# Tuning a nanobody against a Bdellovibrio YtkA-like protein

Target, a YtkA-like domain-containing protein from an unclassified Bdellovibrio (possibly just one domain): MRYVLVLLMALSFETAFAKKKGKAPEGCDMYFSQQKFCGVVTWTKKPVVVAAPTAKDAAEFDLKLWDLNQGRQLNKPAVLKADQQLVVSLYMPDMGHGSEPVVLKKDDKVPGLYHVTQVLFSMEGAWEIRGRIQQGTKTIDSAAMPFMFK

Starting nanobody (VHH): QVQLVESGGGLVQTGDSLRLSCAASGRTFSDYIMGWFRQAPGKERELVAAIDHKGIFTYYADFAKGRFTISRDNAKNMLYLRMSSLKPEDTAVYYCAAIYRISDITGPEDYDYWGQGTQVTVSS

Co-folded model of the target and the binder:
């Protein structure tokens, strides 16, 4: 005779990292606190609210990572190690869901520069633009930029 | 597409301070990385300091560290260089320069827009 046990609680790494977000240092739109990387966001195509959005309405931004272990030096970008990667996503904390995946491309020439395209917010409201630094399958650092889409 | 005009140069004594200004007009100033360069007679143009488009990250040549401060005011479309503890070897024509987007800041060949320069002369 089998007894139904209480559902096992599986805590995700995302939940644990989300709880550790403190205030970003001045001028950092995103802050990877474990690596001490400062992310600066520059919109290259601004988000717009339209009645029936399509892919042509998607926003785009550049993300530049700076290494604060080396101070605020313009010639000291943050460069991920060969076994690390950056992942960017959109999330609505109050609604508990994300949006369609963005497209992230590392710039071929400028260290620490990433181009983020297909940025579509599925509804108006409070969002987070989230970054995660992964090493293999493990998220080793994360950052969030709050963004009000209205 | 951006136009740059320097001012604030002049003749000063060793140990004096000066503030150079660079007024920008045309396209949006806040899209540009800004730099100050200098050129003494018989020398190559050299980077003095640079600042990112938000005014948060800076670069200083070794001779400038601790004596010079780069800053910007994006609301006024102004770039500044405050120079203190001036020495005769700081005598040069000072140029402001701009480059669109984040790029390599190592030399003058990376910058797209230039002012006409302002003379700084530091006497003994």

Numbering runs sequentially along each chain, without an antibody scheme. All structures and binding effects here are computed, not measured in a laboratory.

The site combines target strands, including Cys38, Val40 and Trp66, with neighbouring loops. From the binder's CDR2, Phe57 nestles among target Cys38, Trp66, Leu68, Arg72, Gln73 and Leu74, Lys54 forms a salt bridge with target Asp29, and Thr58 hydrogen-bonds backbone to backbone with target Arg72 and Leu74. From CDR3, Arg101 pairs with target Asp62, while Ile102 and Ile105 rest against target Lys64 and Leu74, respectively.

Every mutation is in the binder and is made on the working design, the best so far.

## Design 1

The binder with phenylalanine 57 to tryptophan is predicted to underperform the working design. It cannot be placed reliably, so its contacts are unknown. The larger indole may fit poorly in the mostly hydrophobic pocket around target Trp66 and Leu74.

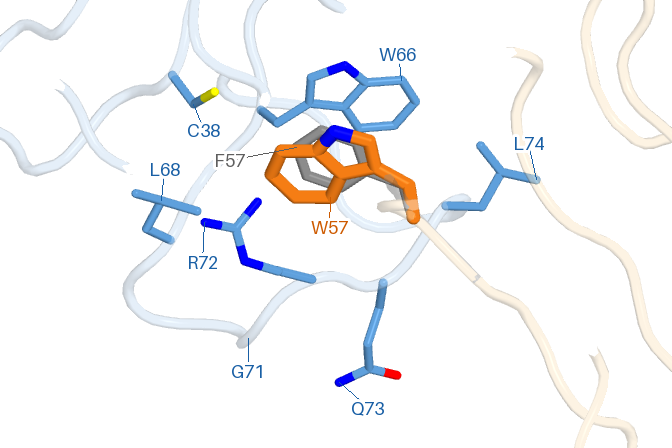
Phenylalanine 57 to tryptophan near target Trp66 and Leu74, with the old side chain gray, the new orange and target residues blue. Throughout, dashed lines are the polar contacts of just the one model drawn; some don't hold up in repeat predictions, and the text doesn't count them.

## Design 2

For phenylalanine 57 to valine, the prediction is a large setback. No dependable binding mode emerges. Valine is hydrophobic, but probably too short to span the pocket from target Cys38 to Leu74.

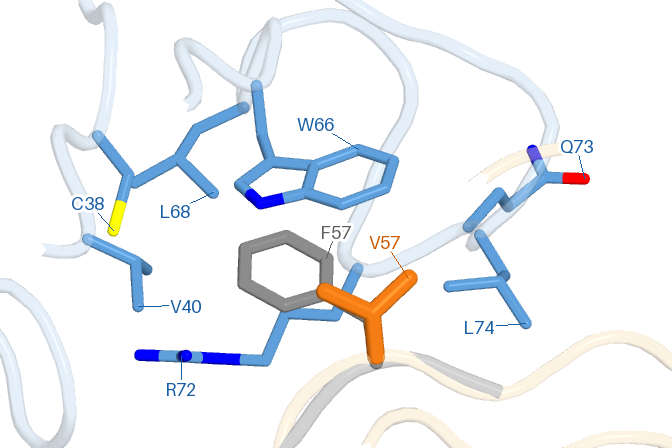
Phenylalanine 57 to valine, overlaid on the earlier pose, near target Cys38 and Leu74.

## Design 3

Modelling histidine 53 to serine with aspartate 104 to asparagine suggests better binding. CDR2's His53 gives up a hydrogen bond to target Thr42, Ser53 finds no lasting partner, and position 104 in CDR3 has none before or after. The contacts don't explain the gain. Both mutations join the working design.

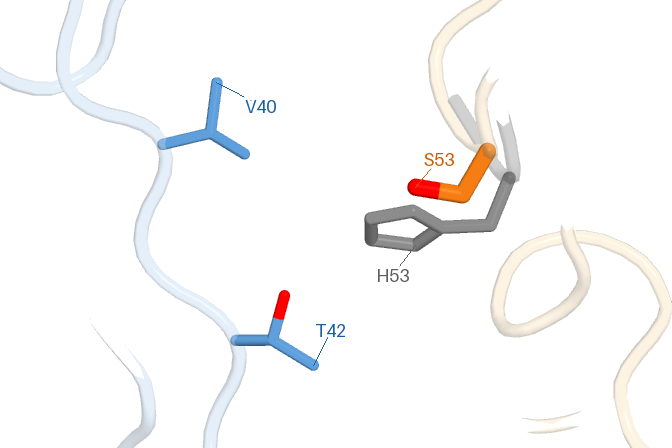
Histidine 53 to serine near target Val40 and Thr42.

## Design 4

The phenylalanine 57 to threonine variant loses much of its predicted affinity. Its placement is uncertain. Threonine likely shares valine's short reach while bringing a hydroxyl into greasy surroundings.

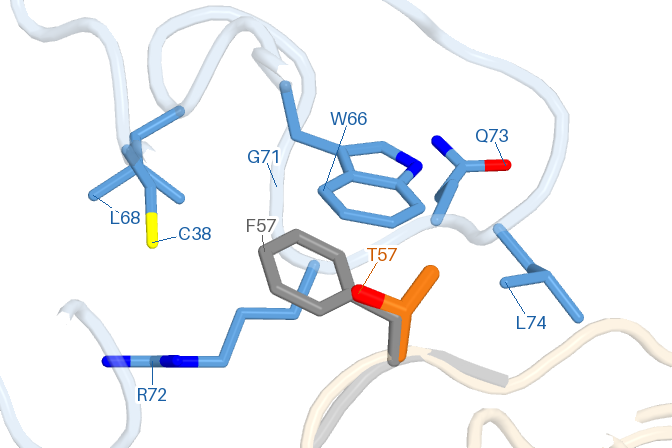
Phenylalanine 57 to threonine, overlaid on the earlier pose, near target Trp66 and Leu68.

## Design 5

The expected consequence of isoleucine 33 to tryptophan with lysine 54 to histidine is greatly weakened binding. No trustworthy complex results. CDR1's Ile33 only grazes target Leu74, and tryptophan may crowd it. Histidine lacks the reach and steady charge with which Lys54 crosses target Val40 to Asp29.

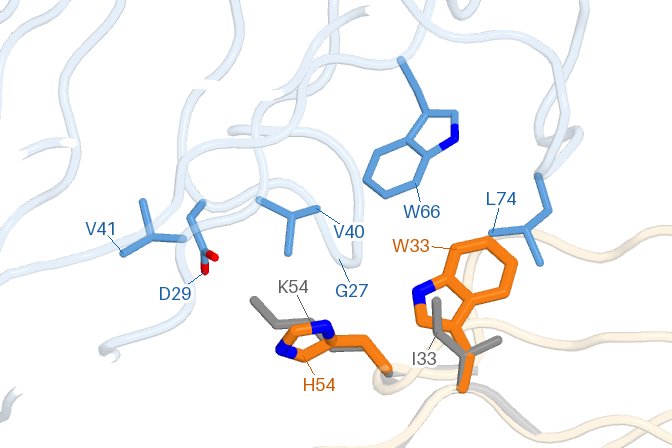
Lysine 54 to histidine and isoleucine 33 to tryptophan, overlaid on the earlier pose, near target Asp29 and Leu74.

## Design 6

The binder with aspartate 52 to threonine and phenylalanine 57 to tyrosine is predicted to fall far behind the working design. Its docking is unresolved. CDR2's Asp52 merely brushes target Leu74. Tyrosine's hydroxyl may be unwelcome in the pocket, though this pair cannot establish that.

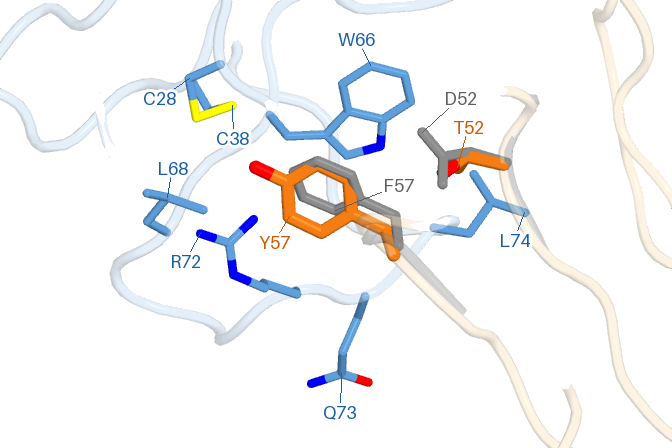
Phenylalanine 57 to tyrosine and aspartate 52 to threonine, overlaid on the earlier pose, near target Trp66 and Leu74.

## Design 7

Lysine 54 to tyrosine with isoleucine 102 to histidine amounts to a major predicted setback. The binder has no convincing position. Tyrosine cannot form the salt bridge to target Asp29, and histidine replaces a nonpolar contact with target Lys64. Either could matter.

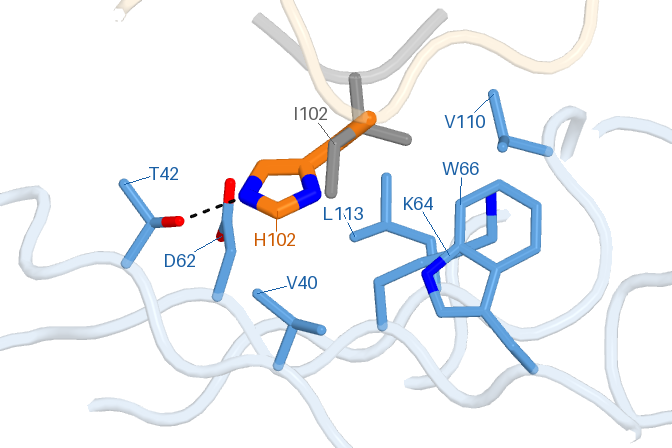
Isoleucine 102 to histidine near target Asp62, Lys64 and Leu113.

## Design 8

Modelling isoleucine 33 to tryptophan with lysine 54 to methionine suggests far poorer binding. The arrangement is again uncertain. Methionine has roughly lysine's shape but no charge for target Asp29. However, Trp33, beside target Leu74, could account for both this result and design 5.

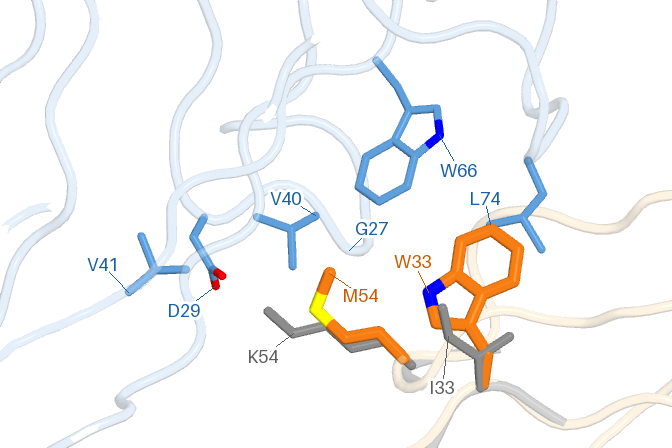
Lysine 54 to methionine and isoleucine 33 to tryptophan, overlaid on the earlier pose, near target Asp29 and Leu74.

## Design 9

The variant with phenylalanine 57 to leucine and isoleucine 102 to proline loses predicted affinity heavily. It cannot be docked with any certainty. Leucine offers target Trp66 no aromatic face, and proline may bend CDR3 where it meets target Lys64.

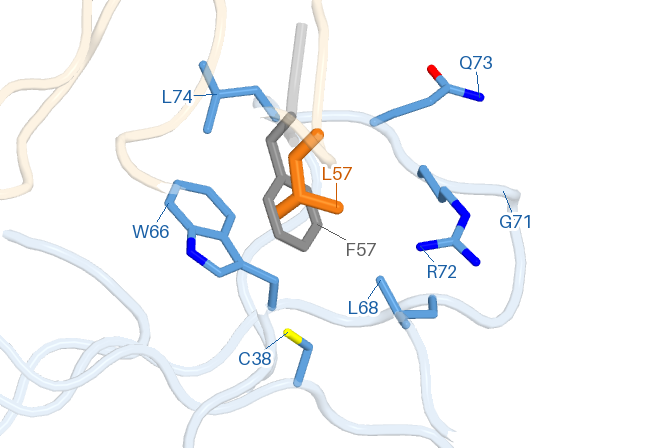
Phenylalanine 57 to leucine near target Trp66, Leu68 and Leu74.

## Design 10

The computed consequence of isoleucine 51 to leucine with aspartate 52 to asparagine is roughly preserved binding. Both CDR2 positions still skim target Leu74, and Asn52 also brushes target Val40 and Trp66. Binder Ile56 loses target Arg72, and Arg101 loses its salt bridge to target Asp62, suggesting these contacts are dispensable here. Neither mutation is kept.

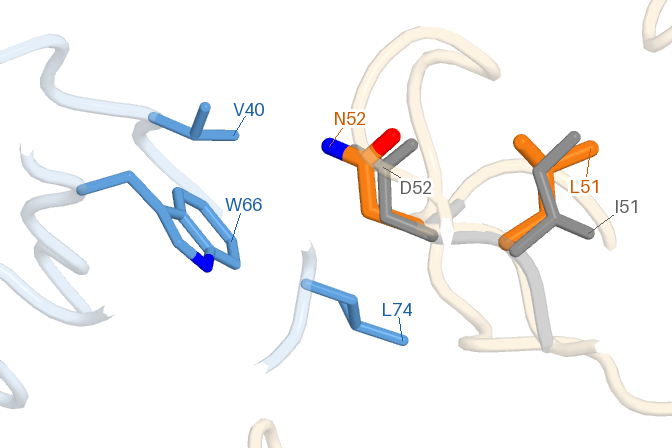
Aspartate 52 to asparagine and isoleucine 51 to leucine near target Val40, Trp66 and Leu74.

## Design 11

The binder with alanine 50 to phenylalanine and isoleucine 56 to tyrosine is expected to do far worse than the working design. No reliable complex is found. In CDR2, Ala50 lies just within reach of target Leu74, and Ile56 leans on target Gly27 and Arg72. Either spot may lack room for a ring.

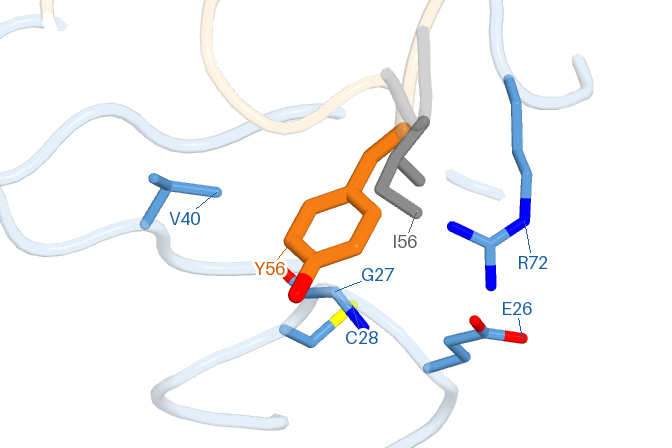
Isoleucine 56 to tyrosine, overlaid on the earlier pose, near target Gly27 and Arg72.

## Design 12

For isoleucine 56 to valine with phenylalanine 57 to valine, the prediction is a severe setback. The new contacts cannot be determined. Val57 alone does similar damage, so this says little about trimming position 56 beside target Gly27 and Arg72.

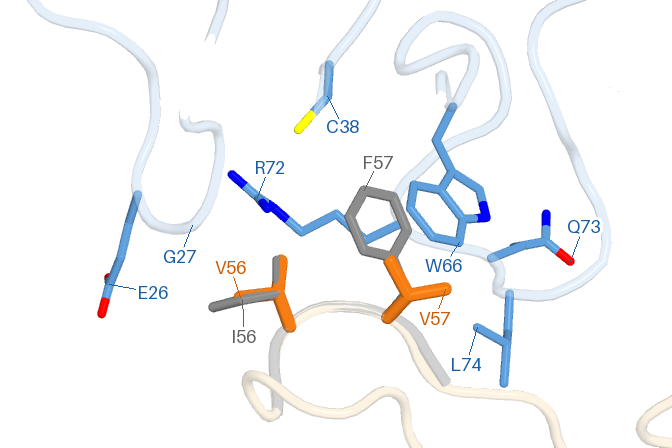
Phenylalanine 57 and isoleucine 56 to valine, overlaid on the earlier pose, near target Gly27, Trp66 and Arg72.

## Design 13

Modelling isoleucine 56 to valine with threonine 58 to phenylalanine suggests better binding. Val56 trades side-chain contact with target Gly27 and Arg72 for contact with Glu26 and a backbone hydrogen bond to Arg72. Phe58 retains the main-chain bonds to target Arg72 and Leu74, which need no particular side chain. Binder Lys54 gains target Gly27, while Phe57 loses target Gln73. CDR2 may sit more comfortably, though neither mutation is isolated. Both are carried forward.

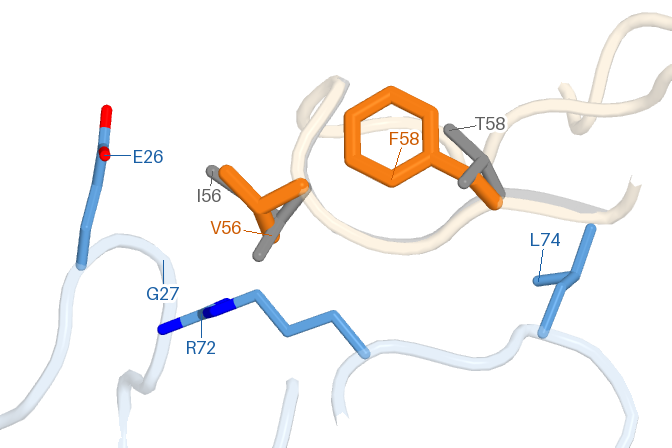
Isoleucine 56 to valine and threonine 58 to phenylalanine near target Glu26, Arg72 and Leu74.

## Design 14

The variant with alanine 50 to valine and isoleucine 102 to aspartate loses a great deal of predicted affinity. Binder Val50 and Asp52 now press against target Leu74, and Arg101 meets target Thr42, but Lys54 loses target Gly27. Asp102 exchanges target Lys64 for Leu113 and sits close to target Asp62. Repulsion between these like charges plausibly outweighs the added packing.

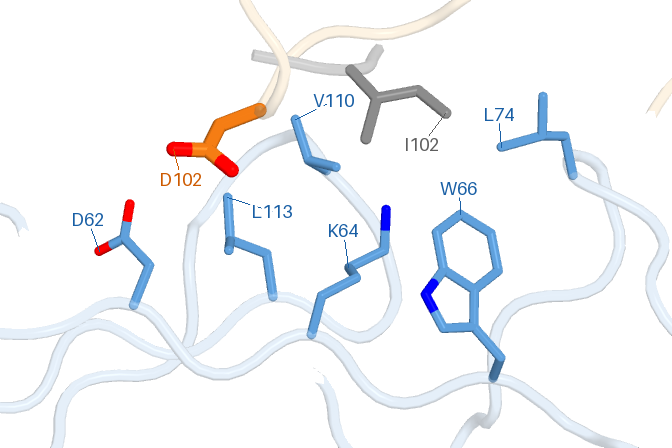
Isoleucine 102 to aspartate near target Asp62, Lys64 and Leu113.

## Design 15

The expected consequence of tyrosine 100 to phenylalanine is essentially preserved binding. Neither ring at this CDR3 position engages the target steadily, so the hydroxyl seems unimportant. Binder Val56 loses its hydrogen bond to target Arg72, and Ile102 its contact with target Lys64. The working design keeps Tyr100.

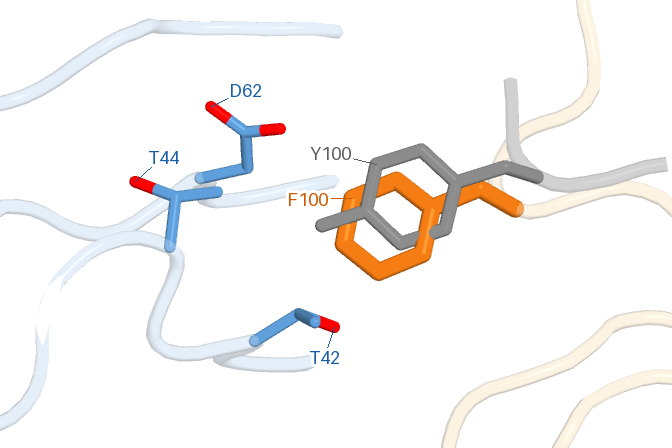
Tyrosine 100 to phenylalanine near target Thr42, Thr44 and Asp62.

## Design 16

The binder with isoleucine 99 to proline is predicted to outbind the working design. Neither residue makes steady target contact, so proline may act indirectly, by restraining the base of CDR3. Binder Asp31 gains target Thr42, Ile102 gains target Leu113, and Val56 now rests against target Arg72 instead of hydrogen-bonding to it. Pro99 is kept.

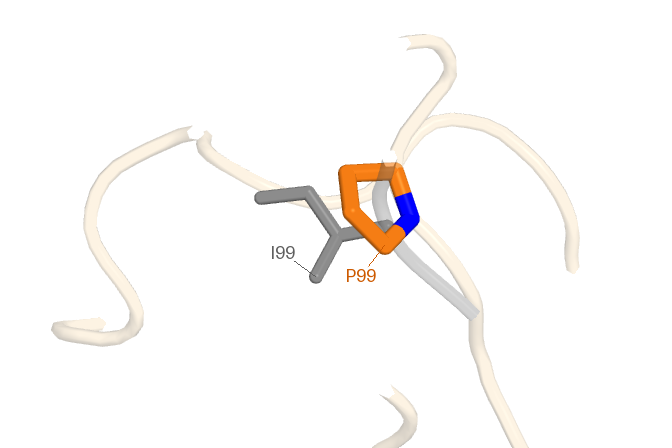
Isoleucine 99 to proline, with no target residue near enough to draw.

## Design 17

Phenylalanine 57 to methionine is a large predicted setback. The binder shifts, Met57 holds none of the ring's contacts, and Lys54 leaves target Val40. A flexible hydrophobic chain apparently cannot replace the flat ring against target Trp66 and Leu74.

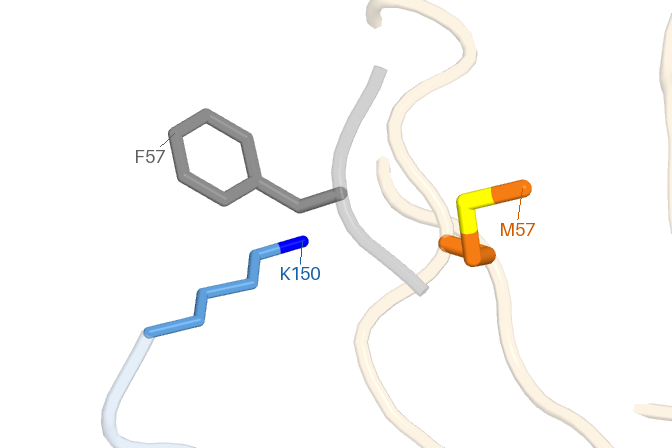
Phenylalanine 57 to methionine near target Lys150, with the old binder overlaid on the new pose.

## Design 18

Modelling valine 56 to aspartate with tyrosine 59 to arginine suggests much poorer binding. The geometry is unresolved. Aspartate could be repelled by target Glu26, which Val56 touches, while arginine removes the CDR2 ring lying against target Asn75. Their effects cannot be separated.

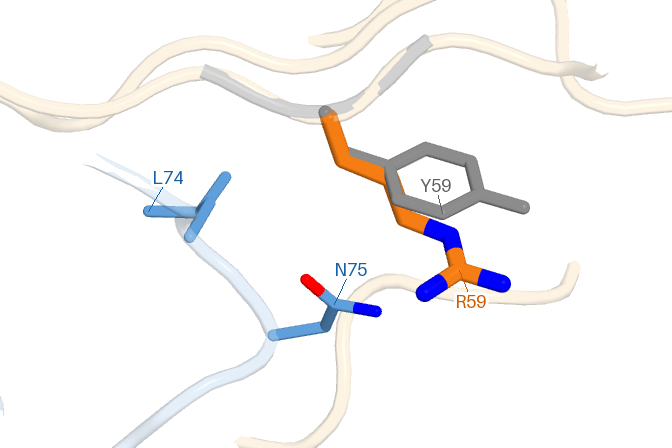
Tyrosine 59 to arginine, overlaid on the earlier pose, near target Leu74 and Asn75.

## What this target wants

The best overall is design 16, carrying Ser53, Val56, Phe58, Pro99 and Asn104. It has a confidently modelled interface and is predicted to bind far better than the starting nanobody.

Final sequence: QVQLVESGGGLVQTGDSLRLSCAASGRTFSDYIMGWFRQAPGKERELVAAIDSKGVFFYYADFAKGRFTISRDNAKNMLYLRMSSLKPEDTAVYYCAAPYRISNITGPEDYDYWGQGTQVTVSS

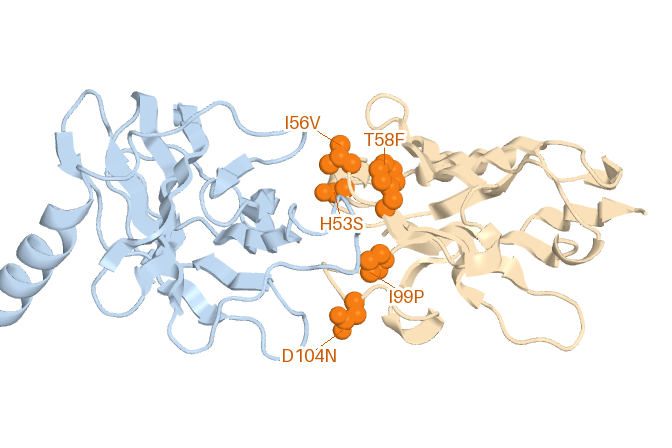
The final complex, with the target pale blue, the binder pale orange and side chains differing from the start as orange spheres.

The predictions favor an interface carried by CDR2, above all Phe57 against target Cys38, Trp66, Leu68, Arg72 and Leu74. Every replacement fares worse, suggesting a need for that ring's size and shape. Around it, they favor a long, positive Lys54 for target Asp29, a small hydrophobic residue at 56, backbone pairing at 58, and Tyr59 against target Asn75. In CDR3, they favor proline at 99 and hydrophobic Ile102 and Ile105 against target Leu113 and Leu74.

They discourage bulky rings at binder positions 33, 50 and 56, loss of the charge at 54, and acidic residues at 56 or 102, near target Glu26 and Asp62. These cautions come from paired mutations, so they are less certain than the case for keeping Phe57.